# A nanobody against the Clostridium anti-sigma F factor antagonist

Our target was the anti-sigma F factor antagonist from Clostridium: MWKIEEVCNVKIIYLDKEFYLDSNEVFEALIKETLEEKNKIVILSLKNIEFINSTMLGEILRFYKELIHSKGELVISSLSEDIRNLLEVTRINKIIKIFESEVEAIEYFKSLDIDYNNIKRDKK

We started from this nanobody: DVQLVESGGGLVQPGGSLRLSCAYSGSISDIYLMDWYRQAPGKERELVAGIFLLSDNAADSTNYADSVKGRFTISRDSAKNTVYLQMNSLKPEDTAVYYCNAIDIAGGEFLDYWGQGTQVTVSS

Structure prediction before any mutation:
């Protein structure tokens, strides 16, 4: 299960600690719903997740891939120390931007919108 | 630079089987994802099966679209640099061009590779 919040044209997805990757259909449905929307700028918050396995890591990378293919963006926020170490060892932190909090990630995207003042950036 | 070559497509009767192969070559470093997609005429390209190749000492993590679970199996042969899609109990709705996709994170860059596709036709 997950919770979704939209702030300043950014979608924030909070994964619940009860969220298990027993069903790839849940994550696939989340990807599909996101790609059908006009705004494809996503913050994936792991604030409620202490540990992830390799299946979940693979799904996150696949989500990133699909968003980049659709000219969107995915960033990750609020990592536990264990998850941060996993992303560093796997080098996934080199391609997916990581923020300490959802607020910092939102501020990052707001700074891009300011620079996008005369050219529409998030138009499909 | 990675090159992907699909093979094994063809015409098969409903209920039949095919095995697709995706051979990869070139500057092979850290291929993280190998995915099969398919696209039927007039339809969007969809993920069929994927394999996450992160760990040397653990079983590879696989996932499947609901429409193919129990019928298709993704696997790899690291010695031959090849990923397979075994397709059993084929149905007319499986008719599509099947594409191999690979994600490599070499030197901290996201590198996305696609094959040219192989046609699978399931027809009585």
């Amino acid at each position: 299960m997950w919770k979704i919040e939209e702030v300043c044209n950014v979608k924030i997805i909070y994964l619940d600690k009860e969220f298990y990757l027993d069903s790839n259909e849940v994550f696939e449905a989340l990807i599909k719903e996101t790609l059908e929307e006009k705004n494809k700028i996503v913050i994936l918050s792991l604030k409620n997740i202490e540990f992830i396995n390799s299946t979940m890591l693979g799904e996150i990378l696949r989500f990133y891939k699909e968003l980049i293919h659709s000219k969107g963006e995915l960033v990750i926020s609020s990592l536990s120390e264990d998850i941060r170490n996993l992303l560093e060892v796997t080098r996934i932190n080199k391609i997916i931007k990581i923020f300490e909090s959802e607020v910092e990630a939102i501020e990052y995207f707001k700074s891009l919108d300011i620079d996008y003042n005369n050219i529409k950036r998030d138009k499909k | 630079d990675v090159q992907l070559v699909e093979s094994g497509g063809g015409l098969v009767q409903p209920g039949g089987s095919l095995r697709l192969s995706c051979a990869y070559s070139g500057s092979i470093s850290d291929i993280y994802l190998m995915d099969w997609y398919r696209q039927a005429p007039g339809k969007e390209r969809e993920l069929v099966a994927g394999i996450f190749l992160l760990s040397d000492n653990a079983a590879d993590s696989t996932n499947y679209a609901d429409s193919v679970k129990g019928r298709f199996t993704i696997s790899r042969d690291s010695a031959k640099n090849t990923v397979y899609l075994q397709m059993n109990s084929l149905k007319p709705e499986d008719t599509a061009v099947y594409y191999c996709n690979a994600i490599d994170i070499a030197g901290g860059e996201f590198l996305d590779y696609w094959g040219q596709g192989t046609q699978v036709t399931v027809s009585s």

All structures and binding outcomes here came from computation, not measurement. Numbering runs sequentially along each chain, without an antibody scheme.

The site was mostly helical. The target offered hydrophobic side chains, including Leu57, Leu61, Tyr64, Ile92 and Ile95, alongside positively charged Arg62 and Lys65 and, on a loop, Arg91.

## CDR1 and CDR3 against the helices

Round 1 was L33V/F110V. The binder's Leu33 had rested against target Leu61 and Arg62, and its Phe110 against Tyr64, Lys65 and Ile95. Predicted binding was greatly reduced, and the starting design remained the parent sequence, our running best. No reliable pose emerged, but the valines may have been too short to reach those surfaces.

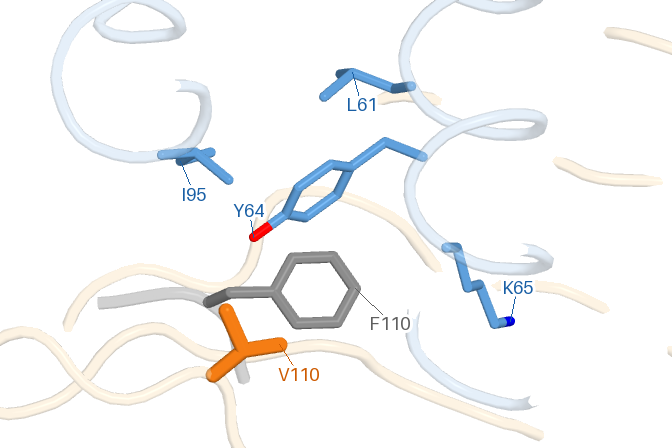
F110V is shown with target Leu61, Tyr64, Lys65 and Ile95, with the old side chain gray, the new one orange and target residues blue. Throughout, dashed lines are the polar contacts of just the one model drawn; the text counts only contacts that most of the models share.

Round 2, L33E/D112Y, changed the same leucine along with Asp112, which had hydrogen-bonded to target His69. Predicted affinity decreased sharply. The binder could not be placed with confidence; a charge beside target Leu61 or loss of the hydrogen bond could have been responsible.

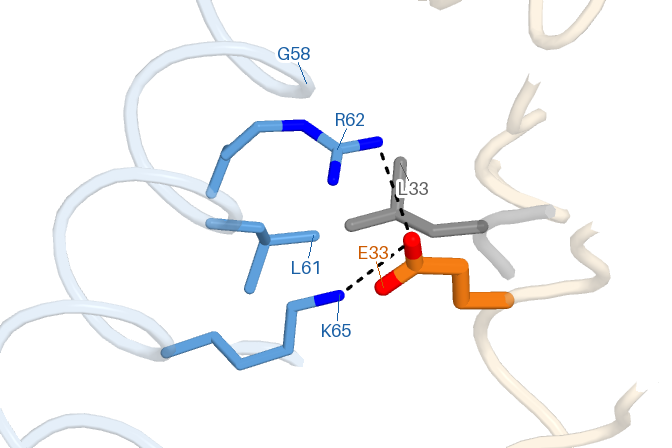
L33E is shown with target Gly58, Leu61, Arg62 and Lys65.

In round 3, G108Q/D112Y, that tyrosine was paired with a mutation at Gly108, which had grazed target Lys94 and Ile95. Predicted binding was much reduced, with no dependable pose. The shared D112Y was a suspect, though it was never tested alone.

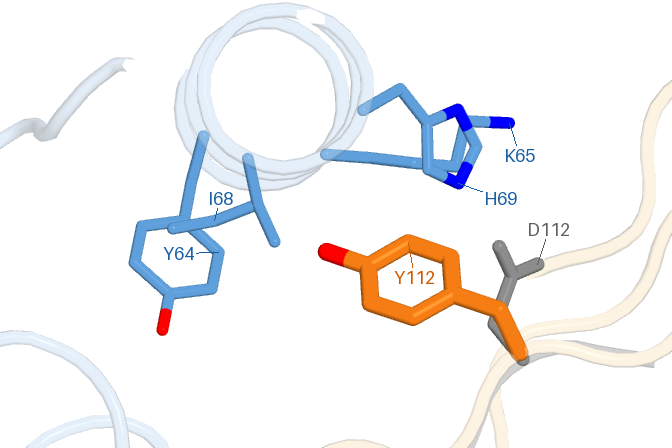
D112Y is overlaid on the earlier pose, beside target Tyr64, Lys65, Ile68 and His69.

Round 4 brought Y32F/G108Y. Besides that glycine, it altered Tyr32, which had packed against target Leu61, Thr90 and Ile92 and hydrogen-bonded to the Thr90 backbone. A large decrease in predicted affinity followed. With the pose uncertain, either the missing hydroxyl or the added bulk in CDR3 might explain it.

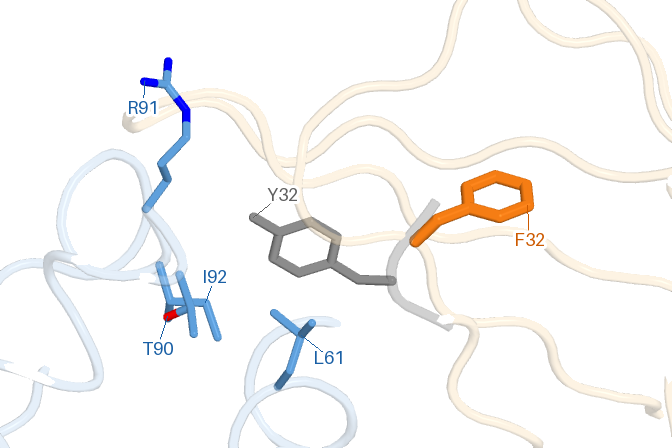
Y32F is overlaid on the earlier pose, beside target Leu61, Thr90, Arg91 and Ile92.

Round 5, L33A/F110I, revisited the leucine on target Leu61 and Arg62 and the ring on Tyr64, Lys65 and Ile95. Predicted binding was severely reduced, and no trustworthy arrangement appeared. As with the valines, smaller side chains probably left gaps.

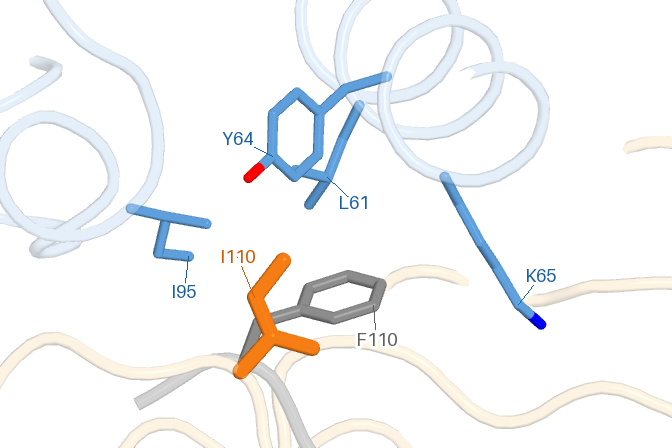
F110I is shown with target Leu61, Tyr64, Lys65 and Ile95.

## The middle of CDR3

Round 6 was I103M/G108D. The binder's Ile103 had leaned on target Lys65, while its Gly108 skimmed Lys94 and Ile95. Predicted binding was improved, and both mutations entered the parent sequence. Met103 reached target Leu61 as well as Lys65, Asp108 still made only glancing contact, and binder Ile105 gained target Ile92. Methionine's flexible reach plausibly helped, although the two mutations were not separated.

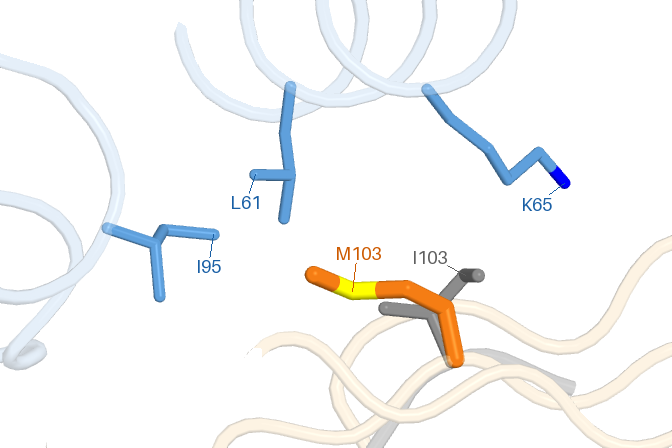
I103M is shown with target Leu61, Lys65 and Ile95.

In round 7, I105T/G107Q, the isoleucine had sat against target Ile92 and Ile95, and the glycine had brushed Arg91 and Lys94. Predicted affinity decreased steeply. Thr105 kept only target Ile95, and Gln107 found no lasting partner. Lost hydrophobic packing or loop flexibility may have outweighed a new salt bridge from binder Asp108 to target Arg91.

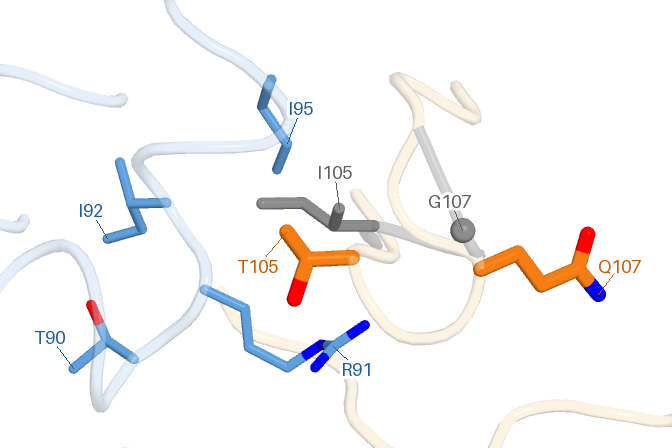
I105T/G107Q is shown with target Thr90, Arg91, Ile92 and Ile95.

## The CDR2 side

Round 8 introduced F52N/L54M. The binder's Phe52 had covered target Ser54, Leu57 and Gly58, while its Leu54 scarcely reached target Ser54 and Thr90. Predicted affinity increased, and this pair too was carried forward. Asn52 hydrogen-bonded to the target's Ser54 backbone, and Met54 settled against Leu57 and Leu61. Together they may have matched polar and hydrophobic surfaces better, even though binder Tyr32 lost target Ile92 and binder Leu33 lost Lys65.

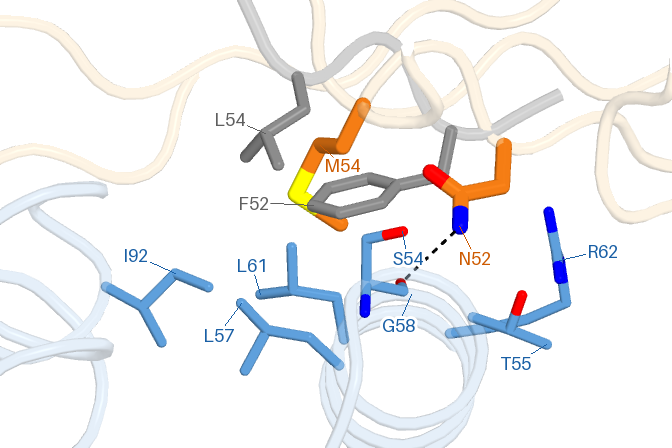
F52N/L54M is shown with target residues including Ser54, Leu57, Gly58 and Leu61.

## Around the target's Arg91 and Ile95

Round 9 was I105D/F110L. In the new parent sequence, Ile105 lay against target Arg91, Ile92 and Ile95, and Phe110 against target Tyr64, Lys65, Ile68 and Ile95. Predicted binding was reduced. Asp105 formed a salt bridge with Arg91 but left both isoleucines, and Leu110 retained only Tyr64 and Ile95. The charge pair apparently could not repay the lost packing.

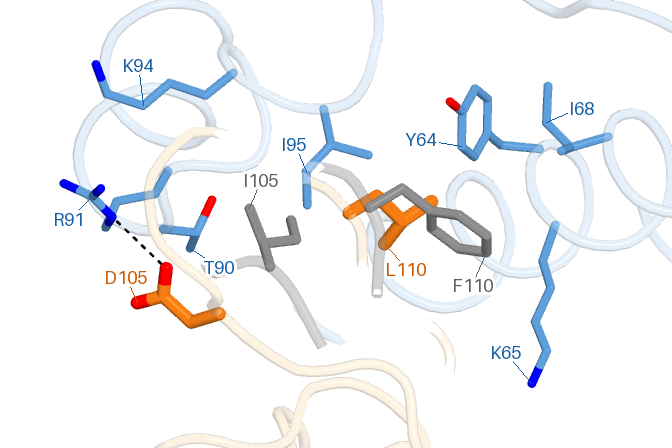
I105D/F110L is shown with target residues including Tyr64, Lys65, Ile68, Arg91 and Ile95.

Round 10, I105D/L111G, replaced that same isoleucine together with Leu111, which had no stable target contact. Predicted affinity decreased. Asp105 again paired with target Arg91 at the expense of the isoleucines, while Gly111 stayed unengaged and may have loosened the loop.

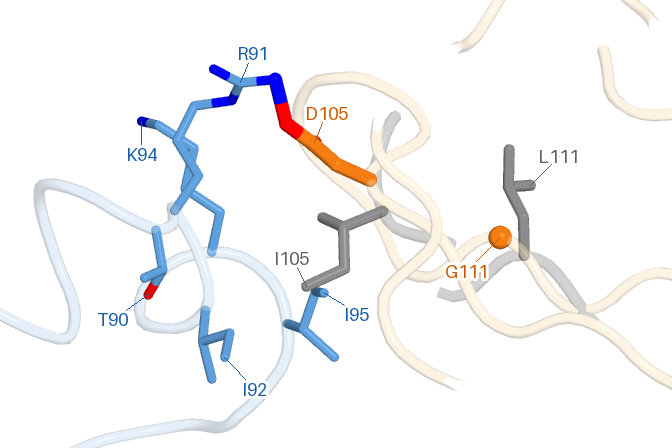
I105D/L111G is shown with target Thr90, Arg91, Ile92, Lys94 and Ile95.

In round 11, D56T/I105D, the accompanying mutation fell on CDR2's Asp56, also without a regular target partner. The result was reduced predicted binding. Thr56 remained free, and Asp105 bridged to target Arg91. Across these backgrounds, the likeliest reading was that position 105 needed hydrophobic contact more than charge.

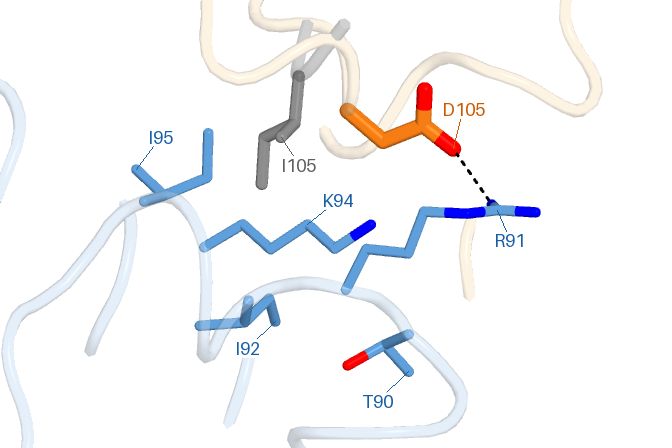
I105D is shown with target Thr90, Arg91, Ile92, Lys94 and Ile95.

Round 12, D56T/D108P, combined that threonine with a mutation at Asp108, which had lightly touched target Lys94 and Ile95. Predicted affinity decreased. Neither new residue held a contact, while binder Phe110 lost its packing on target Tyr64, as did binder Tyr37 on Glu66. Proline may have constrained CDR3, though D56T could also have contributed.

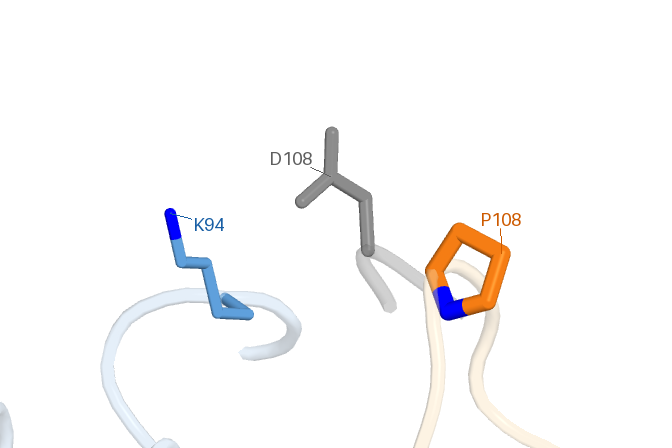
D108P is shown with target Lys94.

## Around the target's Arg62, Lys65 and Thr90

Round 13 was D35N/F110L. The binder's Asp35 had formed salt bridges with target Arg62 and Lys65, and its Phe110 had spanned Tyr64, Lys65, Ile68 and Ile95. Predicted binding was greatly reduced. The nanobody adopted another pose, with Asn35 hydrogen-bonding to target Arg91 and Leu110 against target Thr90. Removing both charge and ring probably unseated it.

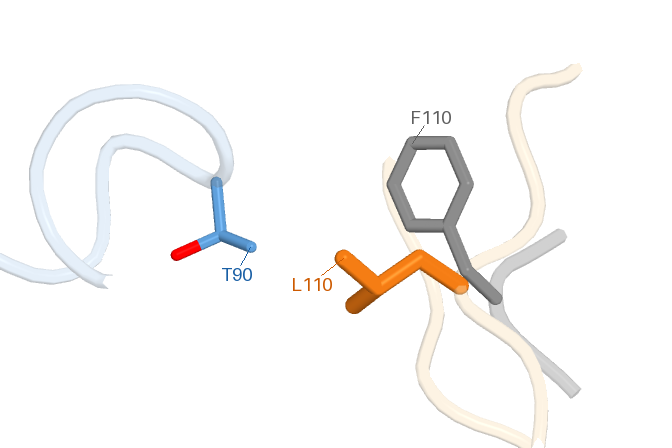
F110L is shown with target Thr90, the old binder overlaid on the new pose.

In round 14, Y32H/G107S, the tyrosine had packed against target Leu61 and Thr90 and bonded to the latter's backbone, while the glycine's backbone had hydrogen-bonded to Arg91. Predicted affinity decreased sharply. His32 only grazed the tyrosine's partners and Ser107 had no lasting contact, although binder Asp108 bridged to target Arg91. Histidine was perhaps too short, and serine may have reshaped the loop.

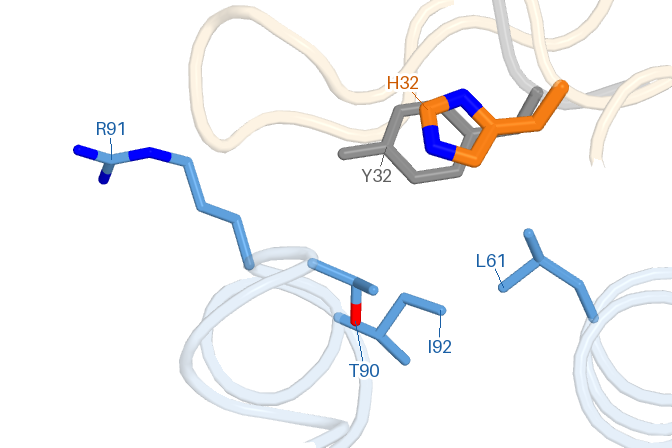
Y32H is shown with target Leu61, Thr90, Arg91 and Ile92.

Round 15 brought N101L/I105R. The asparagine had hydrogen-bonded to target Lys65, and the isoleucine had contacted Arg91, Ile92 and Ile95. We saw a large reduction in predicted binding. In a changed pose, Leu101 met target Arg91 and Arg105 met target Gly58. Leucine could not supply the hydrogen bond, and arginine was probably unwelcome on a hydrophobic patch beside another arginine.

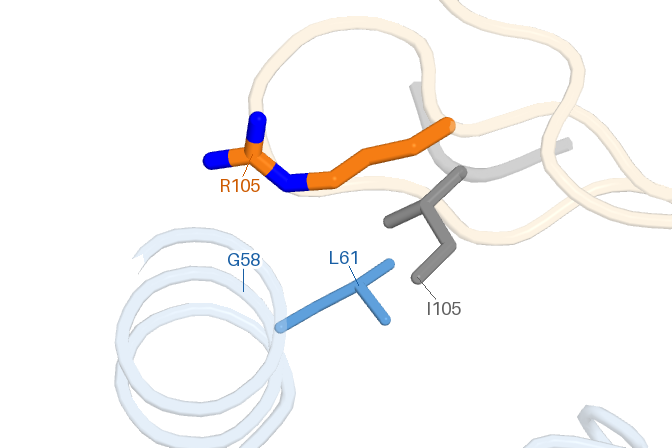
I105R is shown with target Gly58 and Leu61, the old binder overlaid on the new pose.

Round 16, Y32N/L33I, changed the tyrosine on target Leu61 and Thr90 and the leucine on Gly58, Leu61 and Arg62. Predicted binding was strongly reduced. Asn32 merely brushed target Leu61, Ile33 lost target Gly58, and binder Asp35 lay near the like-charged target Glu66. Poorer CDR1 packing seemed a likely cause.

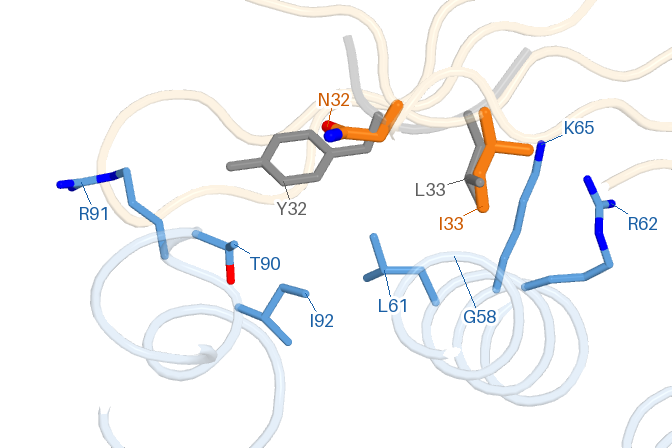
Y32N/L33I is shown with target residues including Gly58, Leu61, Arg62 and Thr90.

Round 17, Y32S/D35N, altered the binder's partner for target Leu61 and Thr90 and its partner for Arg62 and Lys65. Predicted affinity decreased greatly. No convincing pose was available, but losing both the tyrosine's reach and the aspartate's charge was a plausible explanation.

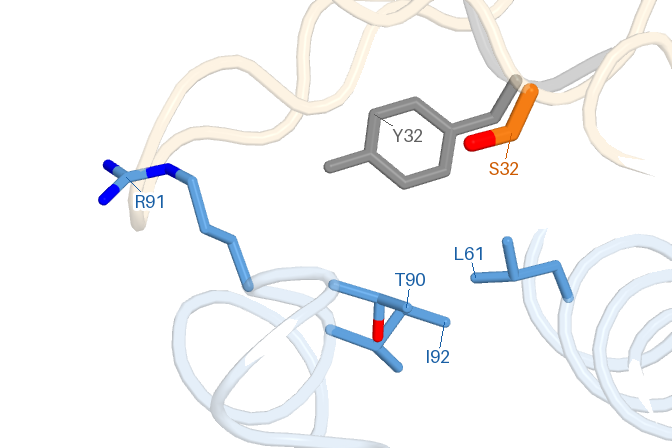
Y32S is overlaid on the earlier pose, beside target Leu61, Thr90, Arg91 and Ile92.

## The whole interface

The best design came from round 8 and carried F52N/L54M/I103M/G108D. Its interface was modelled with confidence, and its predicted binding was greatly improved over the start.

This was its sequence: DVQLVESGGGLVQPGGSLRLSCAYSGSISDIYLMDWYRQAPGKERELVAGINLMSDNAADSTNYADSVKGRFTISRDSAKNTVYLQMNSLKPEDTAVYYCNAMDIAGDEFLDYWGQGTQVTVSS

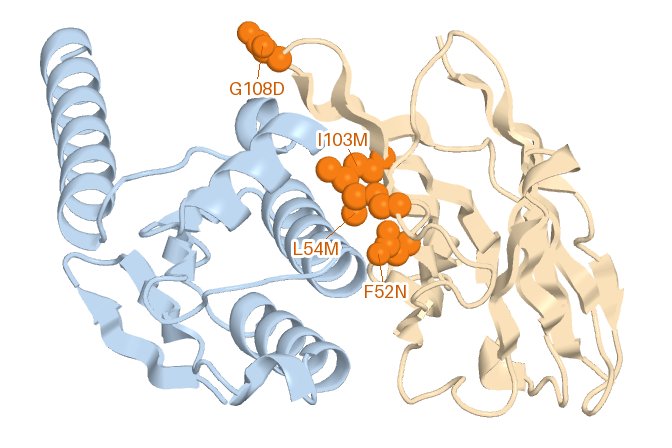
The final complex is shown with the target pale blue, the binder pale orange and the mutated side chains as orange spheres.

So what did this target want? Mutations came in pairs, so preferences at single positions remained inferences. The predictions favored hydrophobic cover over target Leu61, supplied by binder Tyr32, Leu33, Met54 and Met103. They also favored a nonpolar Ile105 against target Ile92 and Ile95, and an aromatic Phe110 across target Tyr64, Lys65, Ile68 and Ile95.

Around that packing, they favored an acidic Asp35 facing target Arg62 and Lys65, and hydrogen bonds from binder Tyr32 and Asn52 to the target backbone. The binder's Asn101, Gly107 and Asp112 supplied further hydrogen bonds, to target Lys65, Arg91 and His69 respectively.

The predictions argued against shrinking binder residues 32, 33 or 110, neutralizing Asp35, adding a side chain at 107, or making 105 polar or charged, even when a new salt bridge came in return.